Minibinder replacements against an RND efflux pump membrane fusion protein

A tryptophan of the target marked one edge of the binding site, a set of strands otherwise rich in alanine, glycine and valine and bordered by charged residues. The target was a gammaproteobacterial RND efflux pump membrane fusion protein containing a barrel-sandwich domain, and the binder was a helical minibinder of 63 residues. All structures and outcomes described here were computed, with the modelled interface as the basis for comparison, and none was measured.

Target sequence: MSLLLKQSIKPRRKQCLVLSAMLALLPGCGDNSNSGAGDSESGAGALPMEVQVASVESRSTEATFWAAGVVAPVRRARLGTRQAGSVQEVLVEAGDSVETGQPVLRVDARDLQAALSAARLARQAATTARDTANRNRERFQRLFEQQLIARARLEEVELAAEDARRRLEQAEAELAAIEVNLDYAMLRAPFAGVVSEVLADVGTFVAPGPPLVIFEDRSRLEINAAIGQDTGARLLSGATLQLRAEGVEQRMSGRIQALLPALEQPGVGQRLRLVIDEPPPGLAPGMVVEIKLPAAGSTRGFMVIPDSAVLPRGQLDGVFVVEPDNRGQLRVYLRWISIAPPGDLQVPGRVHVLHGLSVGERVVVGEAVNSLADGQRVRLDGS

Starting binder: SRRERIERIFLREYRRLRRRSDDDDEENDIFLMLQAYYYARRQLDDEEDRRLLLRFFRRFFRR

The two are predicted to dock like this:
Amino acid sequence: MSLLLKQSIKPRRKQCLVLSAMLALLPGCGDNSNSGAGDSESGAGALPMEVQVASVESRSTEATFWAAGVVAPVRRARLGTRQAGSVQEVLVEAGDSVETGQPVLRVDARDLQAALSAARLARQAATTARDTANRNRERFQRLFEQQLIARARLEEVELAAEDARRRLEQAEAELAAIEVNLDYAMLRAPFAGVVSEVLADVGTFVAPGPPLVIFEDRSRLEINAAIGQDTGARLLSGATLQLRAEGVEQRMSGRIQALLPALEQPGVGQRLRLVIDEPPPGLAPGMVVEIKLPAAGSTRGFMVIPDSAVLPRGQLDGVFVVEPDNRGQLRVYLRWISIAPPGDLQVPGRVHVLHGLSVGERVVVGEAVNSLADGQRVRLDGS
Amino acid sequence: SRRERIERIFLREYRRLRRRSDDDDEENDIFLMLQAYYYARRQLDDEEDRRLLLRFFRRFFRR
Repeated sequence: MSLLLKQSIKPRRKQCLVLSAMLALLPGCGDNSNSGAGDSESGAGALPMEVQVASVESRSTEATFWAAGVVAPVRRARLGTRQAGSVQEVLVEAGDSVETGQPVLRVDARDLQAALSAARLARQAATTARDTANRNRERFQRLFEQQLIARARLEEVELAAEDARRRLEQAEAELAAIEVNLDYAMLRAPFAGVVSEVLADVGTFVAPGPPLVIFEDRSRLEINAAIGQDTGARLLSGATLQLRAEGVEQRMSGRIQALLPALEQPGVGQRLRLVIDEPPPGLAPGMVVEIKLPAAGSTRGFMVIPDSAVLPRGQLDGVFVVEPDNRGQLRVYLRWISIAPPGDLQVPGRVHVLHGLSVGERVVVGEAVNSLADGQRVRLDGS
Repeated sequence: SRRERIERIFLREYRRLRRRSDDDDEENDIFLMLQAYYYARRQLDDEEDRRLLLRFFRRFFRR
């Protein structure tokens, strides 16, 4: 059986005025106490109004749940010394902002400073010796060209110049090595960020190993969570998940950075790591947040009808439900319903019904809704 | 009490996970807390219990 979609041409306005005009038709004198509403239904030749219907449909969406995650900075550095010694200066305090390469702490390098002075003097002496040996070589080269000395004598002076050159290279290498070690006495920020803790005081002896300054890049934040293998299988790398936190009213989302494998325990298979590239005010490392995740193997059902079936009446919404009467003839009955506010579950051209209908019921759609009355006989468009 | 039952469920899971881990690293401990939360939440059917668990977890994590 094919249903034909029928174009209806109906007046859209003044429906109350039309009803008022029909009420002015009193078929008899005012002495009759008959029930005027029955006349239109007792007529054997009256044609029922033709209507189009739609069934109340069930639609599903993926169910969700909220899991816990913990906020961390995107980078955290634990700065320690490469040189043992006493702390000479501390150039930062907890809470300070710093730039990449900014000095934060100096270790006393008195022995290296003394070595630097000695190495500079040694390089200077070797430079002078090299210059002198080169002038001597040039002089003896000219004497040899004039045939005033033996070649063996020139070779002696050439060897002495080469030795002086090598000693200068050694002095330069020693100076460079000391300069590198002095650089290690200064602790510097590896990236721009905030000093979280300062664990060393001026005058305290420090050694390689323990951290002296703790340092965080809070320009972006991470969220870490434990999730089940089945939940992780539903997530796409790079996708965005909704977040919420107590005390943060702004909408938040995080991008999946990593799903790290975890082990064979029932129900927990993976570490989830999200990144928040522009964290809202009030979100800080150490906070607990909730992450909106898909629920495994579950979908939420909800009822939808075409929006053209809805008859708004002030603060109420109605529909006309089509049901057969005792004689098998189709009638419509006005039913009041509850409709969900617009939200993330919107389906184009449809509304979400909360209460008042059941799946499989038929409702009138289209402009005919505006022309019907409760209890009216109808027929489906079947031609 | 209801609150005490929920806290006991979480602490049992956390102690179980802690005993199986040889690693005392702070980052590992945070992950064990998150795993304990995940396991404890799965044992709860009621949304009020889940809200109480989250409230407890926030306090526990800050310690």

In the starting model, the binder's second helix lay across the strands. Its L34 sat over target G69, V70, N224 and A225, with F31, Y37 and Y38 on the surrounding surface, while its E26 formed a salt bridge with target R76. From the third helix, F57 and F61 met target V288, L54 touched target E290, and R58 paired with target E246. Each mutant was compared with the reference, meaning the best design up to that point, beginning with this one.

1. L17I/L54F ranked level with the reference. Binder L17, in the first helix, had only grazed target Q265, and isoleucine there made no lasting contact. In the third helix, L54 had rested against target E290, and the larger phenylalanine reached A68 and V288 as well. Binder R41 also came against target F65. The wider coverage brought no net gain for this pair of replacements, and neither was kept.

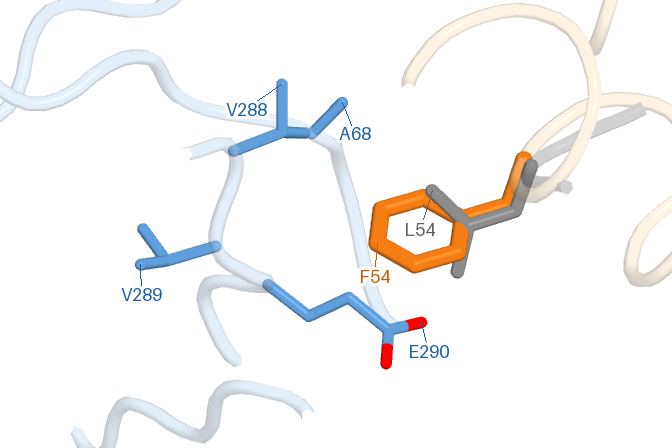
L54F beside target A68, V288, V289 and E290, with the old side chain in gray, the new one in orange and target residues in blue. In every panel, a dashed line is a polar contact in that particular model; the description keeps to bonds found in a majority of the models.

2. D25S was predicted to be harmless, with no benefit either. Position 25 lay in a binder loop, where neither aspartate nor serine stayed in touch with the target, so removing the negative charge probably mattered little to the interface. Elsewhere, binder Y39 gained a hydrogen bond to the backbone of target V268. The reference retained D25.

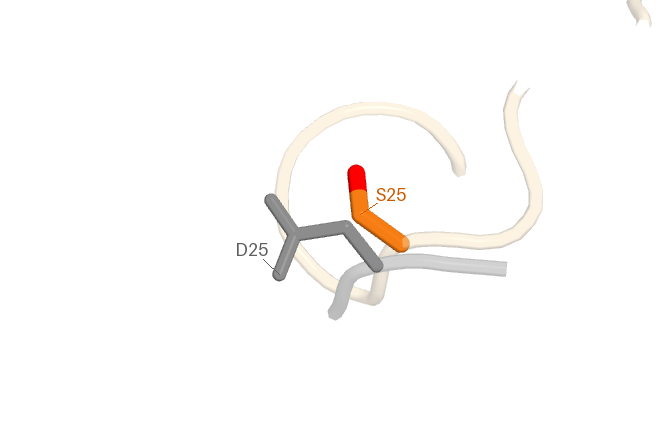
D25S, with no target residue near enough to be drawn.

3. Q35V left the ranking essentially unchanged. The glutamine, in the second helix, had leaned on V268 in a target loop. Valine preserved that contact and added target A226. A small nonpolar side chain was a reasonable chemical match for those neighbors, but the extra contact gave no advantage, and Q35 stayed.

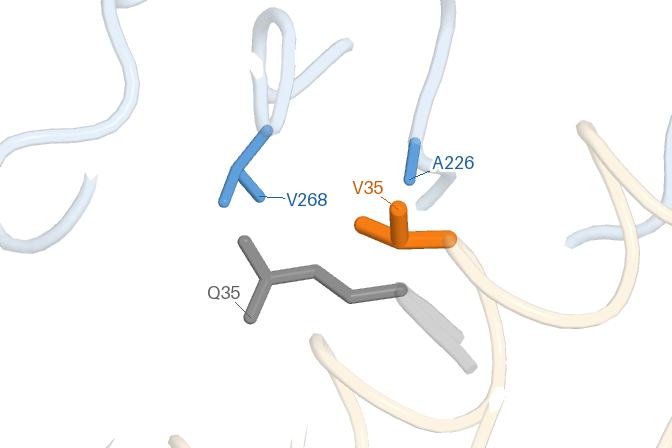
Q35V with target A226 and V268.

4. L34Y was predicted to bind far more weakly. The binder's leucine had occupied the middle of the site, against target G69, V70, N224 and A225. With tyrosine, the binder could not be placed reliably, so there were no new contacts to interpret. Glycine and alanine leave the strand backbone close to the surface, and a long, rigid ring probably could not fit there without pushing the helix away. The replacement was dropped.

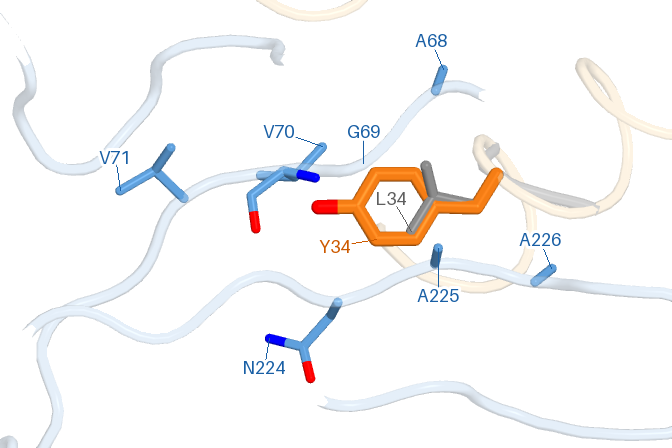
L34Y laid onto the earlier design's pose, among target A68, G69, V70, V71, N224, A225 and A226.

5. I30W/L34Q ranked far lower than the reference. Binder I30 had made only marginal contact with target V70, one helical turn from the central leucine, and the mutant gave no trustworthy model of the complex. Glutamine may have placed a polar amide where it could not find hydrogen-bond partners, or tryptophan may have crowded the strands. The effects could not be separated, although this result and L34Y were both consistent with position 34 needing a compact nonpolar side chain. Both original residues remained.

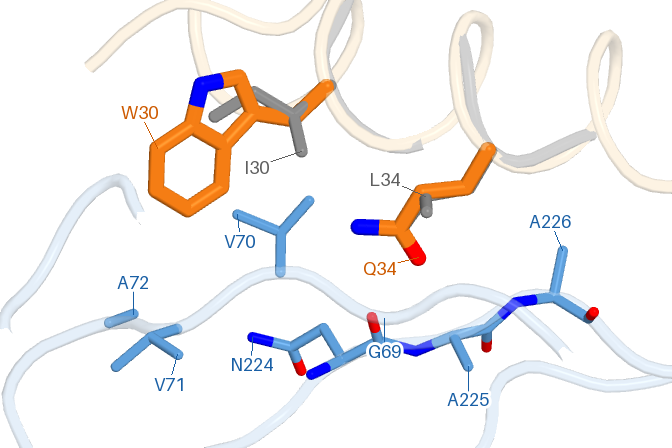
I30W/L34Q laid onto the earlier design's pose, near target G69, V70, A72, N224, A225 and A226.

6. Y37H/L54I was predicted to be helpful and became the reference. In the second helix, histidine maintained the tyrosine's contact with target A68 using a smaller ring. In the third, isoleucine touched A68 in addition to the leucine's partner, target E290. Binder R58 gained a salt bridge with E290 while losing its close packing against target E246. Binder Y39 also formed a hydrogen bond to the target V268 backbone, and binder R41 met target F65, although both contacts had appeared in earlier mutants without benefit. The new pair may have let the helices settle better around A68, but neither replacement was tested alone.

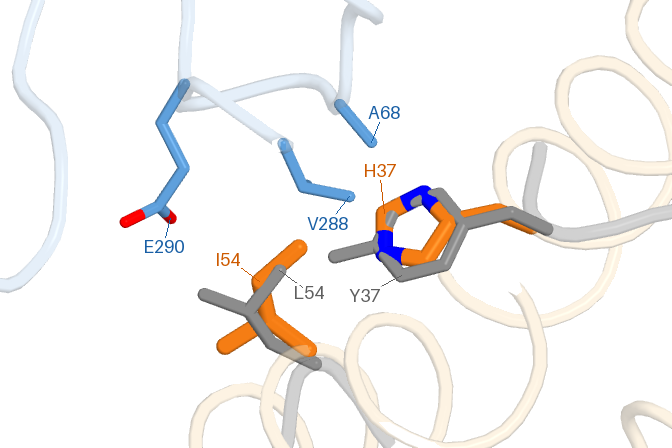
Y37H/L54I with target A68, V288 and E290.

7. I54H/F57S proved very harmful in the prediction. Binder I54 had covered target A68 and E290, and F57 had spanned target A68 and V288. Once both were polar, no dependable binding arrangement emerged. Serine is much too small to fill the space of a phenyl ring, and histidine is a poorer partner than isoleucine for an alanine methyl group. The third helix had probably lost much of its nonpolar footing, though the share due to each replacement was unknown. The reference kept I54 and F57.

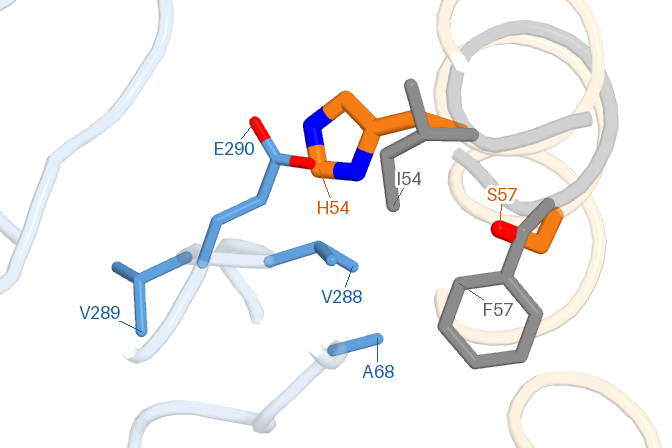
I54H/F57S with target A68, V288, V289 and E290.

8. Y39L ranked neither higher nor lower to any clear degree. The binder's tyrosine had hydrogen-bonded to the backbone of target V268, whereas leucine, which has no hydroxyl, simply lay against that residue. The binder also shifted on the target. Its E26 paired with target R76, L34 met N224 and H37 met A67. In exchange, its F31 left target A262, L34 left A68, and Y38 lost its hydrogen bond to the G228 backbone. These gains and losses may have balanced, and Y39 was retained.

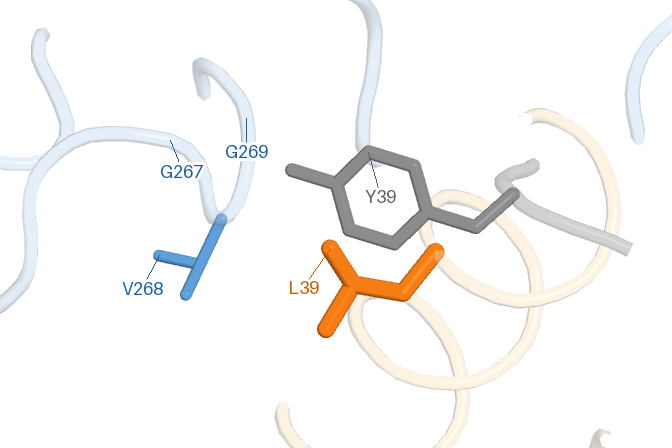
Y39L beside target G267, V268 and G269.

9. With F31W, the binder was predicted to bind more tightly, and this mutant became the reference. Phenylalanine in the second helix had touched target A226, A262 and R271, and tryptophan kept A226 and R271 but not A262. Nearby, binder L34 traded target A68 for N224, H37 reached A67, and Y38 came against A226 while losing its hydrogen bond to the G228 backbone. Binder Q35 parted from target A226. The contacts alone did not explain the improvement. A plausible reason was that the broad indole ring offered more surface to the alanine and to the long arginine side chain.

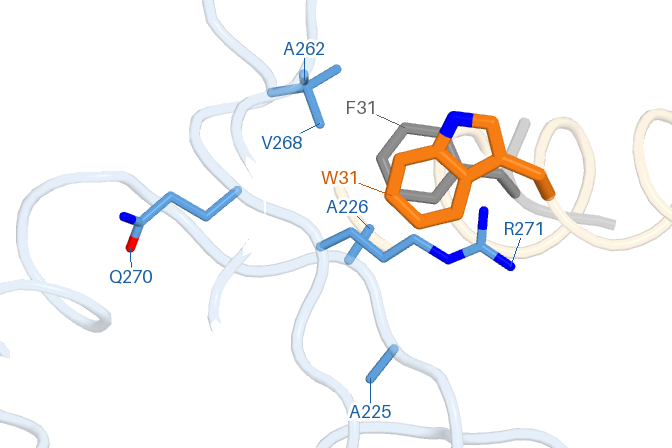
F31W among target A225, A226, A262, V268, Q270 and R271.

10. Y38H had no clear effect on predicted binding. The binder's tyrosine had stretched across target A226, I227, G228 and V268, and the shorter histidine reached only A226 and I227. Giving up the other contacts cost nothing evident, which suggested that a ring over A226 and I227 supplied most of what this position contributed. Y38 remained in the reference.

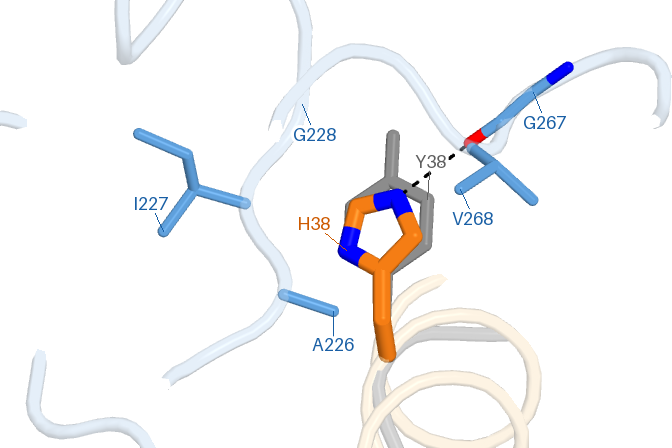
Y38H with target A226, I227, G228, G267 and V268.

11. R41M ranked higher and was carried forward. The arginine, toward the end of the second helix, had lain against target F65, while methionine only brushed target W66 and A67. Binder H37 lost contact with target A67 but formed a hydrogen bond to the A68 backbone, and binder E26 regained its salt bridge with target R76. With so little direct contact from the methionine, the benefit may have been indirect. Removing a bulky charged group from this nonpolar edge could have allowed H37 to approach the strand more favorably.

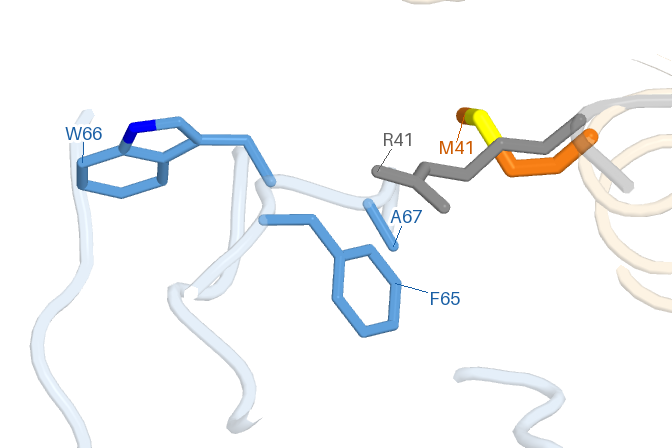
R41M beside target F65, W66 and A67.

12. W31F, which restored the original residue, was predicted to bind more weakly. In the current reference, the binder's tryptophan touched target A226, L263 and R271, but phenylalanine held only R271. Binder L34 also lost contact with target G69. Together with the earlier F31W mutant, this supported a preference for the larger ring, which probably both filled this part of the site and helped seat the helix. W31 was kept.

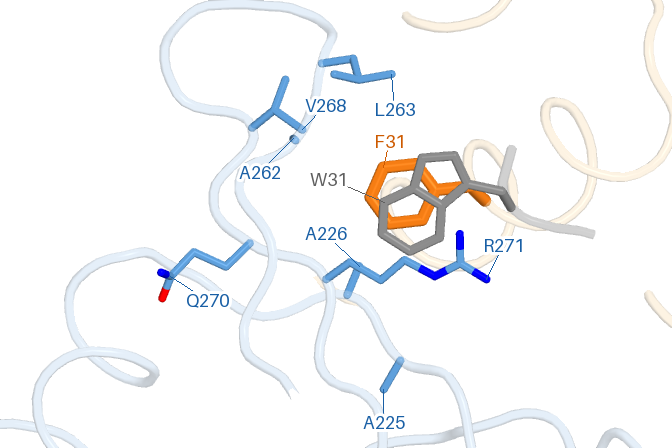
W31F among target A225, A226, A262, L263, V268, Q270 and R271.

13. Y38H, now in the binder carrying M41, again ranked about even with the reference. Here the tyrosine had covered target A226, I227 and G228 and hydrogen-bonded to the backbone of target V268. Histidine once more retained only A226 and I227, suggesting that the tyrosine's hydrogen bond added little overall. The reference did not change.

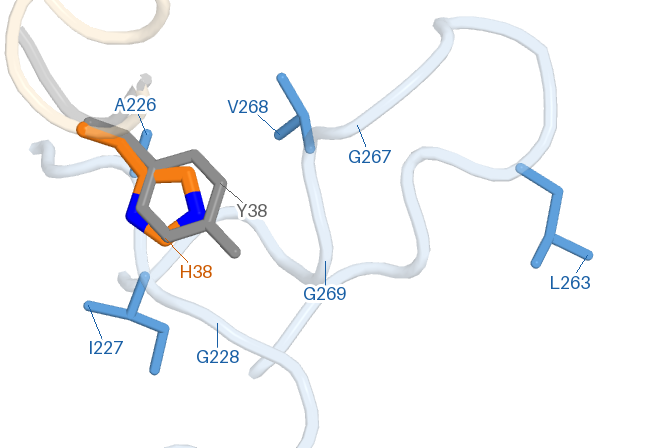
Y38H with target A226, I227, G228, L263, G267, V268 and G269.

The best design was the reference established by mutant 11. It carried F31W/Y37H/R41M/L54I, ranked far higher than the starting binder, and had a confidently predicted interface.

Final binder: SRRERIERIFLREYRRLRRRSDDDDEENDIWLMLQAHYYAMRQLDDEEDRRLLIRFFRRFFRR

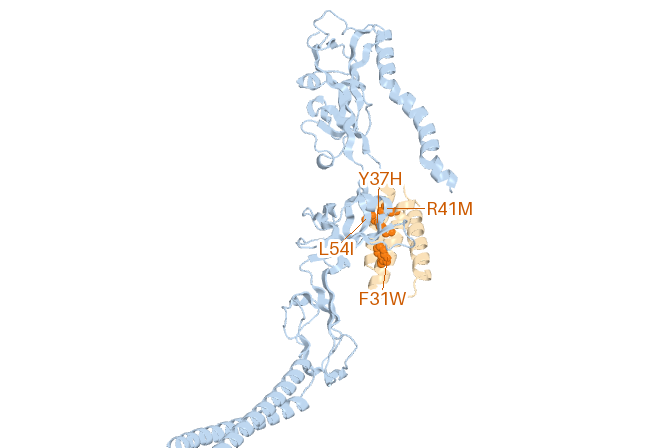
The whole final complex, with the target in pale blue, the binder in pale orange and the side chains that differ from the start as orange spheres.

Overall, the predictions favored closely fitted nonpolar side chains over the target's strands. The second helix of the binder supplied leucine at 34 over target G69, V70, N224 and A225, and tryptophan, preferred to phenylalanine, at 31 against target A226, L263 and R271. Either tyrosine or histidine served at 38, and methionine was preferred to arginine at 41. Histidine at 37, which ended up hydrogen-bonded to the target A68 backbone, was favored jointly with isoleucine at 54. Binder positions 25, 35 and 39 tolerated the replacements tried.

On the third helix, binder F57 and F61 covered target V70 and V288, with F57 also on A68. Salt bridges lay at the margins, from binder E26 to target R76 and from binder R58 to target E246 and E290, although E26, R58 and F61 were never varied. The predictions argued most strongly against tyrosine at 34, glutamine at 34 combined with tryptophan at 30, and polar residues at 54 and 57 together.